The target was a thioredoxin-like protein from Gymnophiona.

Target sequence: MVVREITSEEMFHQVLMMSYGTPVIAIFKASWCGACNSIIPYFHDLSNQFNGFLFLEIDVNKVQVLFDSFGIGLYPTFILFKGGYKRSEFNGADPSRLQAEIENLNNY

Starting nanobody, numbered sequentially along the chain: QVQLQESGGGLVQPGGSLRLSCAASGTVTVLDAAGWYRQAPGKERELVASINSKGRPKYAESVEGRFTISRDNVKNTLYLQMNSLKPEDTAMYYCRDRIYGSWGQGTQVTVSS

Predicted complex (target, then binder):
Amino acid sequence: MVVREITSEEMFHQVLMMSYGTPVIAIFKASWCGACNSIIPYFHDLSNQFNGFLFLEIDVNKVQVLFDSFGIGLYPTFILFKGGYKRSEFNGADPSRLQAEIENLNNY
Amino acid sequence: QVQLQESGGGLVQPGGSLRLSCAASGTVTVLDAAGWYRQAPGKERELVASINSKGRPKYAESVEGRFTISRDNVKNTLYLQMNSLKPEDTAMYYCRDRIYGSWGQGTQVTVSS
Repeated sequence: MVVREITSEEMFHQVLMMSYGTPVIAIFKASWCGACNSIIPYFHDLSNQFNGFLFLEIDVNKVQVLFDSFGIGLYPTFILFKGGYKRSEFNGADPSRLQAEIENLNNY
Repeated sequence: QVQLQESGGGLVQPGGSLRLSCAASGTVTVLDAAGWYRQAPGKERELVASINSKGRPKYAESVEGRFTISRDNVKNTLYLQMNSLKPEDTAMYYCRDRIYGSWGQGTQVTVSS
């Protein structure tokens, strides 16, 4: 499975540290969020298409501390990391934008 | 990788003040979401103050009103201003990057009469 569900703050830190050189894209979502649920199948499809990327799912009901740390108030929110840096953050269930931001992450 | 180095600890009388600094050797994004933790002997490490990626601080109830977290993105430095210090504030204080989970080595704060 190319999409990993994050279940704790410590797991998030471990995954990012182990993936320092790997492009990472995280979706911050809620199970009750309709927009989140509408884009999640496409997020999984992209994980198969961009198999050199690490795709993470983070649910507010499971790991609220990460939402607090990133100051997330809109769902879904995507955060992209590469080379030890947060490179991009955006919200909304827009498949075209999601793909474009993933492709742009390769440019770093 | 990111290295975090705390400074500014020391011995102080009750009611005194200290300002802790945490210098990051790296980029501003490492200190984007960050916090100060403390650990007294025999106790678990606890969060004292945090600042999120949007700049909003949060404080443990035991220090609210007395401690202030801030950061300087130009200097890539996190601060903790500690006022009205009490003996129960005695601990090793650690800076933490809350994105990648890196810890500093710690700086000792001792408040004794």

All structures and outcomes here were computed, with each effect judged from a predicted interface and none measured.

## Candidate 1

The first candidate changed the binder's D to S at position 32, K to R at 54 and Y to G at 100. It ranked far worse than the reference, the best design so far, and could not be placed reliably on the target. In the reference, D32 and K54 formed salt bridges with target K86 and E89, while Y100 in CDR3 lay against target L16, M17 and G84. Glycine removed that ring, a plausible cost, though the mutations were not separated.

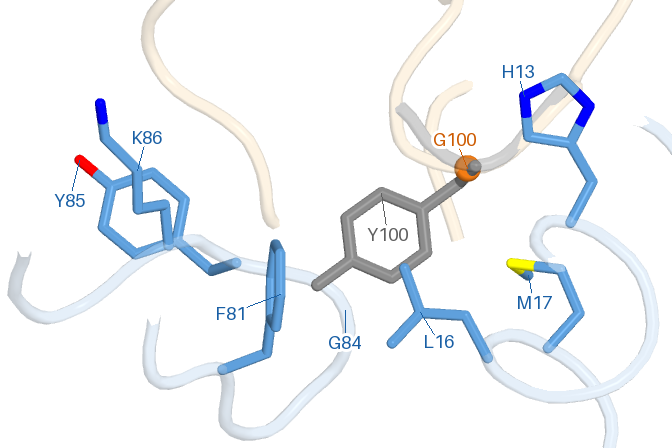
Y to G at binder position 100 near target L16, M17 and G84, with the old side chain gray, the new one orange and target residues blue. Here and below, any dashes link polar atoms that lie close in one sampled model; only those that persist from model to model count as bonds in the text.

## Candidate 2

S to G at position 53, I to M at 99 and G to R at 101 came out far behind in the prediction, with no dependable binding mode. Binder S53 and I99 had both leaned on target F70, and G101 had grazed target H13. Disturbed packing or added bulk could have been responsible.

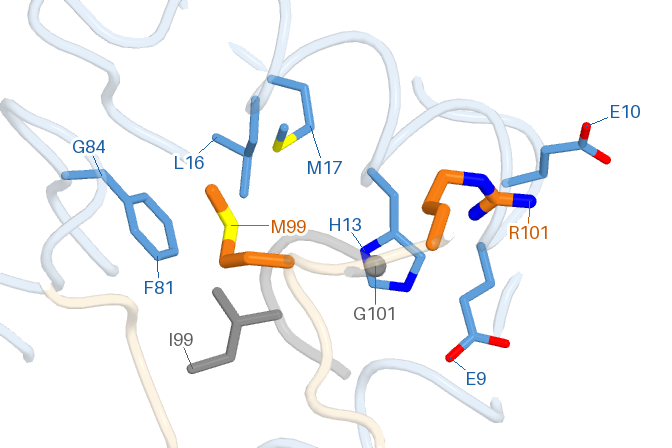
I to M at 99 and G to R at 101, with target H13, L16 and M17.

## Candidate 3

With K to R at position 54, Y to V at 100 and G to M at 101, predicted affinity fell sharply and the docking became uncertain. Valine could not offer the reach or side-chain hydrogen bonding of binder Y100, but any of the mutations might have contributed.

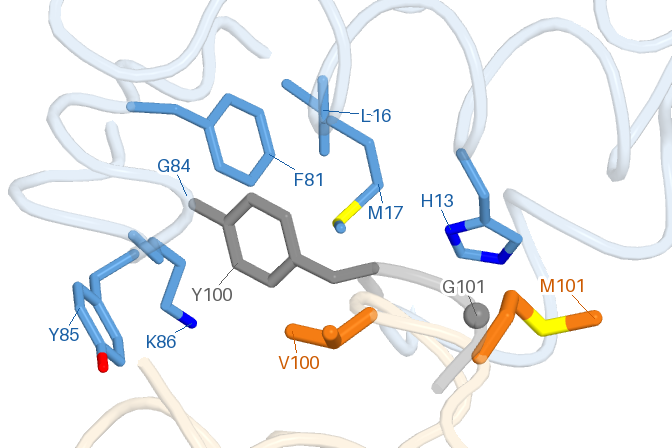
Y to V at 100 and G to M at 101, beside target H13, L16, M17 and G84.

## Candidate 4

S to A at position 53, in CDR2, ranked better and became the reference. Alanine kept the main-chain hydrogen bond with target S69 and the contact with target F70. The serine's additional bond to the S69 backbone disappeared, as did the salt bridge from binder D32 to target K86. The gain despite these losses suggested that a small nonpolar group suited the aromatic neighbor better than a hydroxyl.

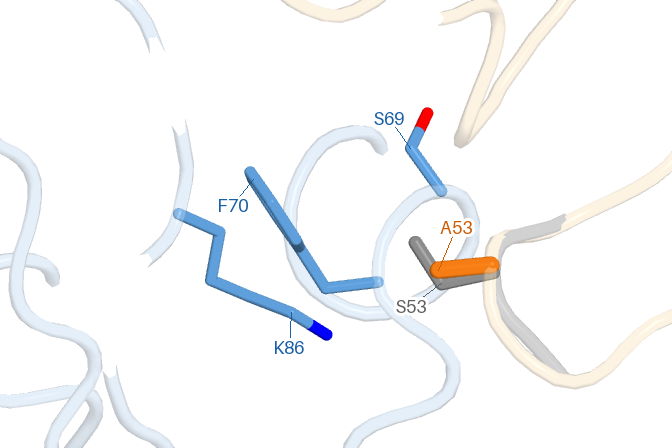
S to A at 53, next to target S69 and F70.

## Candidate 5

R to L at position 98 with Y to F at 100 left predicted binding about the same, and the reference stayed. Leucine lost the arginine's salt bridge to target E9 and its backbone hydrogen bond to target H13. Phenylalanine still rested on target L16 and G84 but lacked the hydroxyl to bond with the G84 backbone. These polar contacts seemed dispensable here.

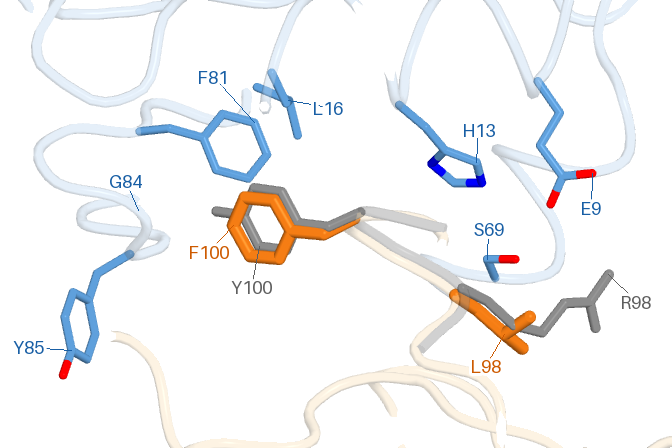
Y to F at 100 and R to L at 98, with target E9, H13, L16 and G84.

## Candidate 6

A to G at position 33, Y to N at 100 and G to L at 101 ranked far worse, yielding no trustworthy complex. The mutations removed the binder methyl group touching target S69 and the ring against target L16, and added bulk near target H13. Their shares were unknown.

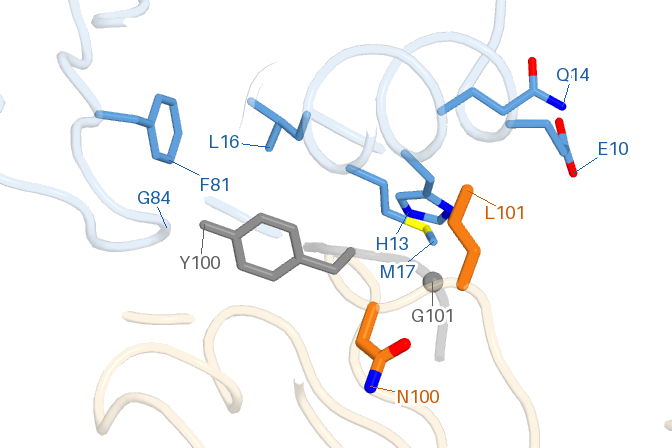
Y to N at 100 and G to L at 101, overlaid on the earlier design's pose near target H13, L16 and G84.

## Candidate 7

G to S at position 101, alone, made predicted binding far weaker, and the binder no longer docked convincingly. The glycine's faint contact with target H13 could not explain this. More likely, CDR3 needed glycine's backbone freedom or had no room for a side chain. That also offered a possible explanation for the earlier candidates that replaced it.

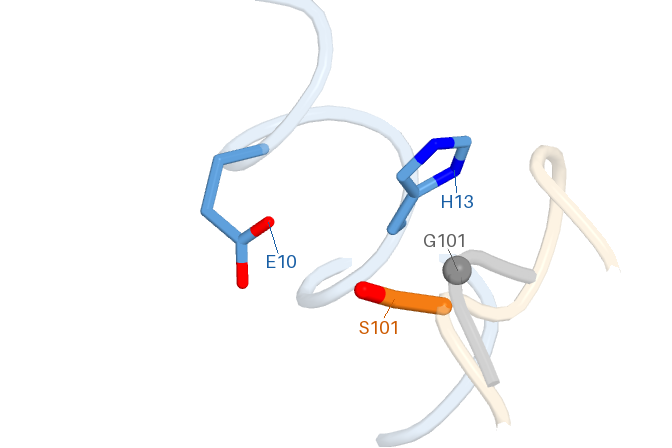
G to S at 101, near target E10 and H13.

## Candidate 8

V to N at position 30, in CDR1, ranked level with the reference and was not kept. Valine had sat against target Y85, whereas asparagine only brushed it, so this hydrophobic contact apparently contributed little.

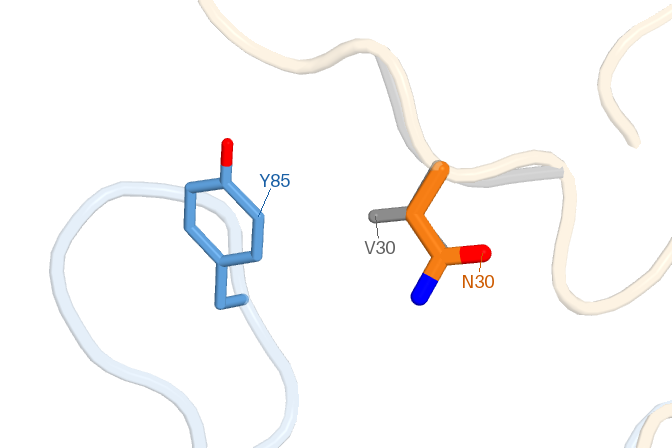
V to N at 30, beside target Y85.

## Candidate 9

Predicted affinity fell steeply for V to F at position 30 with G to S at 101, and no reliable arrangement emerged. The serine had done as much alone, so the result said little about placing a binder ring beside target Y85.

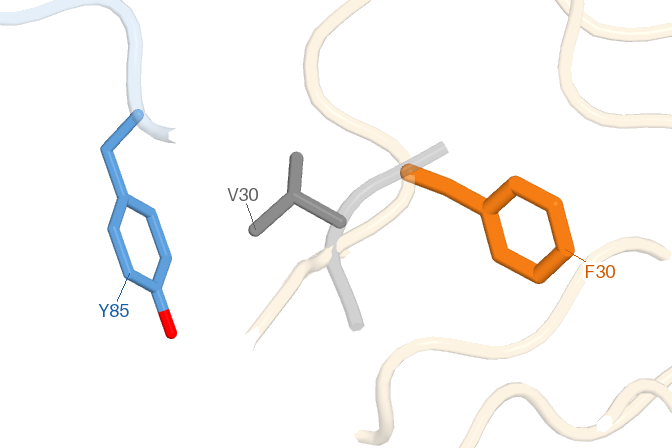
V to F at 30, beside target Y85.

## Candidate 10

R to K at position 96 and Y to E at 100 came out far behind in the prediction, with the binder's placement unresolved. Binder R96 had only skimmed target E9 and H13, making the glutamate the likelier cause. It would bring a negative charge to nonpolar target L16 and could not donate a hydrogen bond to the target G84 backbone.

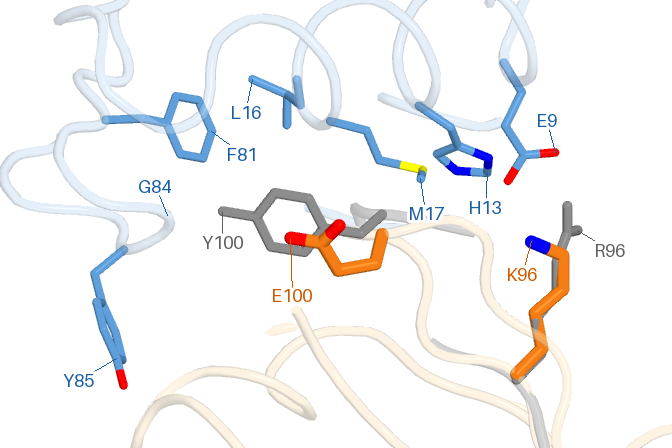
Y to E at 100 and R to K at 96, overlaid on the earlier design's pose near target E9, H13, L16 and G84.

## Candidate 11

The combination of V to G at position 30, Y to F at 100 and G to E at 101 ranked far worse and gave no credible complex. Phenylalanine had been tolerated in candidate 5, and the binder's contact with target Y85 through V30 had seemed minor. Suspicion fell mainly on the loss of G101.

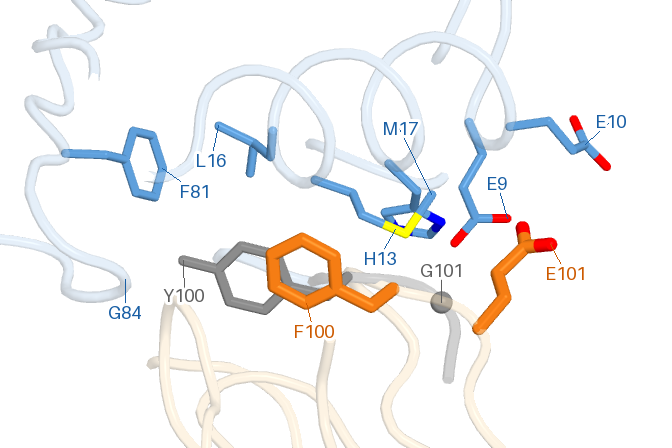
Y to F at 100 and G to E at 101, with target E10, H13, L16 and G84.

## Candidate 12

For V to L at position 28, V to N at 30 and P to L at 57, predicted affinity rose, and all were carried forward. Binder V28 had touched target Y20, G84 and Y85. Leucine kept the latter two and gained a hydrogen bond to Y85 through its own backbone. Binder N30 again made only light contact with Y85, and position 57 had no persistent partner before or after. A better-seated CDR1 was a plausible explanation, although L28 was never tested alone.

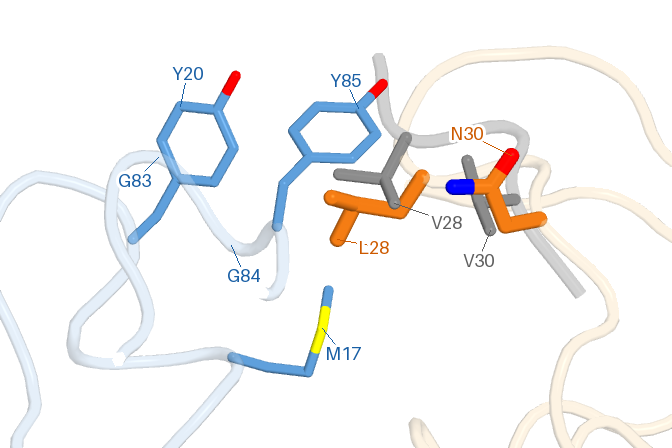
V to L at 28 and V to N at 30, with target Y20, G84 and Y85.

## Candidate 13

T to V at position 27 with Y to R at 100 came out ahead in the prediction and became the reference. Arginine gave up the tyrosine's contact with target L16 but still lay along target M17 and hydrogen-bonded to the target G84 backbone. Its long aliphatic stem and donor-rich tip suited both roles. Binder V27 lost the threonine's slight touch on target Y85, while binder N30 settled against that ring. The gain belonged to the pair.

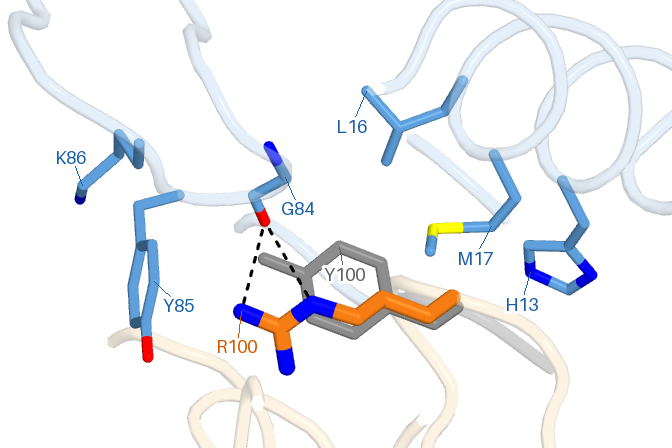
Y to R at 100, with target L16, M17 and G84.

## Candidate 14

R to P at position 98 ranked worse. Proline preserved the backbone hydrogen bond to target H13 and added contact with target S69, and binder V27 gained a backbone bond to target Y85. However, binder A33 left S69, and binder K58 lost its salt bridge with target D68. The rigid ring may have shifted the neighboring loops.

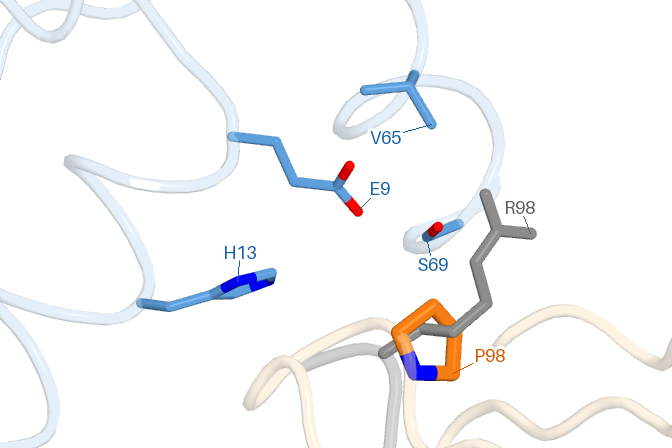
R to P at 98, near target H13 and S69.

## Candidate 15

Predicted binding was far weaker with L to N at position 28, A to L at 53 and I to G at 99, and the docking was unreliable. Binder L28 had been nestled against target Y20, G84 and Y85, while A53 and I99 both met target F70. Altering both hydrophobic patches at once left the cause unresolved.

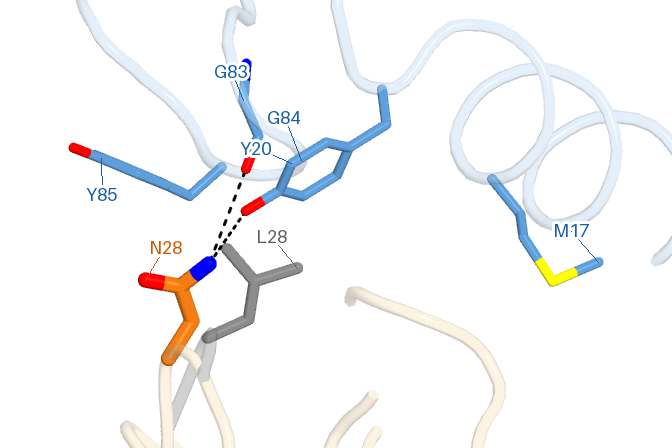
L to N at 28, near target Y20, G84 and Y85.

## Candidate 16

L to I at position 28, R to D at 98 and R to Y at 100 ranked far worse. Isoleucine kept target G84 but lost target Y20 and Y85, including the backbone bond. Aspartate retained the backbone bond to target H13, though its charge may have been unwelcome near target E9. Tyrosine traded target M17 for L16 and G84, still bonding to the G84 backbone. New backbone bonds from binder V27 to Y85 and binder I99 to H13 did not compensate.

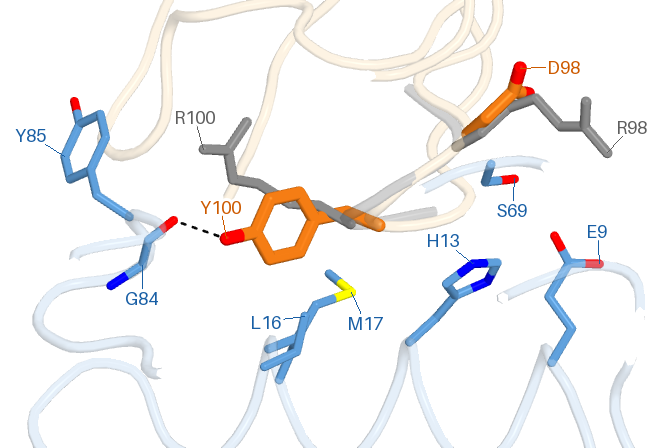
R to Y at 100 and R to D at 98, with target E9, H13, L16, M17 and G84.

## Candidate 17

A to G at position 53 lowered predicted affinity. The main-chain bond with target S69 survived, but the contact with target F70 vanished, and binder K54 came close to the like-charged target K86. Together with candidate 4, this suggested that the methyl group was useful against F70.

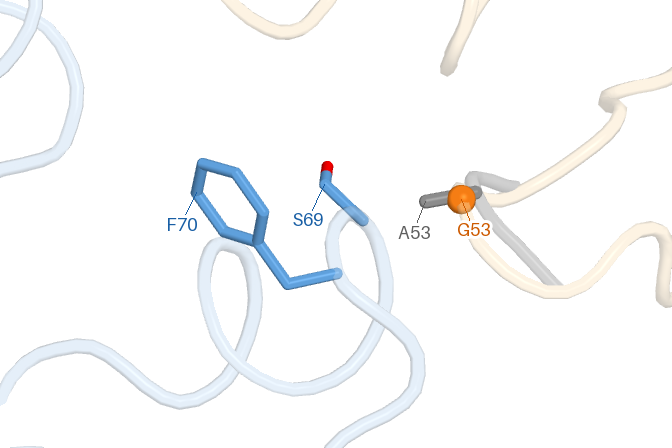
A to G at 53, next to target S69 and F70.

## Candidate 18

N to K at position 52 came out far behind in the prediction, with no well-defined complex. The binder's asparagine had hydrogen-bonded to the backbone of target D68 and fitted against target S69. A long, charged lysine probably could not reproduce that short-range fit, even beside an acidic residue.

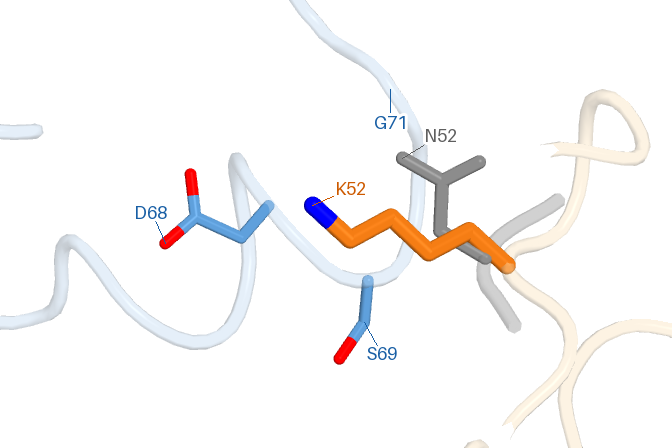
N to K at 52, near target D68, S69 and G71.

## Candidate 19

R to T at position 96 with G to V at 101 ranked far worse and could not be docked with confidence. Threonine removed the positive charge that had paired with target E9 in the reference, but replacing binder G101 might have been enough alone.

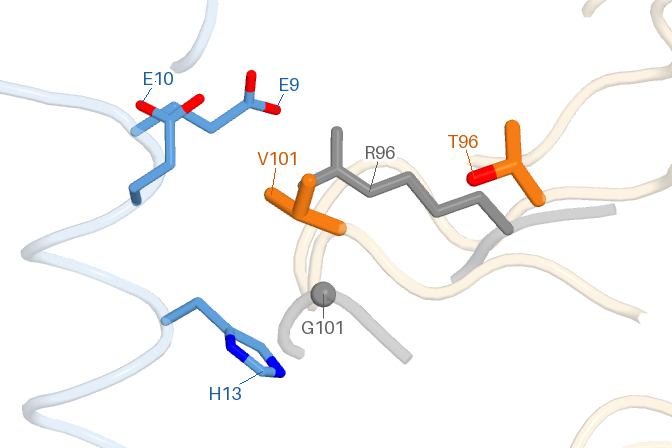
G to V at 101 and R to T at 96, near target E9, E10 and H13.

## What the predictions favored

Candidate 13 was the best overall and ranked far better than the start, with a confidently predicted interface. It carried T to V at position 27, V to L at 28, V to N at 30, S to A at 53, P to L at 57 and Y to R at 100.

Final sequence: QVQLQESGGGLVQPGGSLRLSCAASGVLTNLDAAGWYRQAPGKERELVASINAKGRLKYAESVEGRFTISRDNVKNTLYLQMNSLKPEDTAMYYCRDRIRGSWGQGTQVTVSS

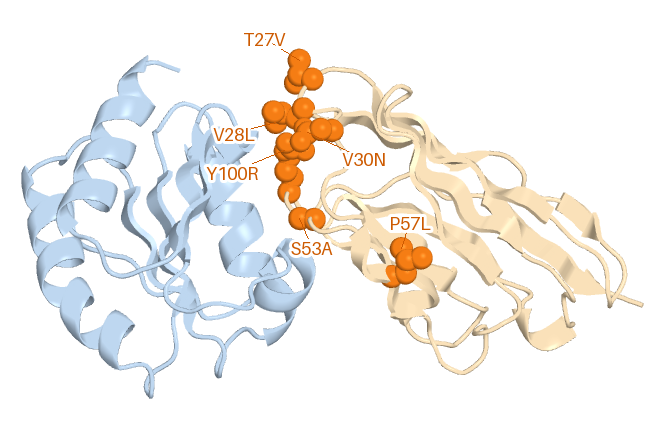
The whole final complex, with the target pale blue, the binder pale orange and side chains that differ from the start as orange spheres.

Around target D68 to G71, the predictions favored a close-fitting CDR2, with a compact amide at binder position 52 and alanine over serine or glycine at 53. Binder A33 and I99 added nonpolar contact with target S69 and F70. Binder K54, K58 and R96 paired with target E89, D68 and E9, although their individual worth was untested.

Around target M17, Y20, G84 and Y85, the favored design had leucine at binder position 28 and a long hydrogen-bond donor, arginine, at 100, both introduced alongside other mutations. Aromatic rings were also accommodated at 100, and position 30 accepted valine or asparagine.

The clearest things to avoid were lysine at binder position 52, proline at 98 and replacement of G101. Short or acidic residues at 100 were also suspect, though seen only in combinations. Every candidate that gave position 101 a side chain ranked far worse, so the predictions favored keeping that glycine even though it hardly met the target.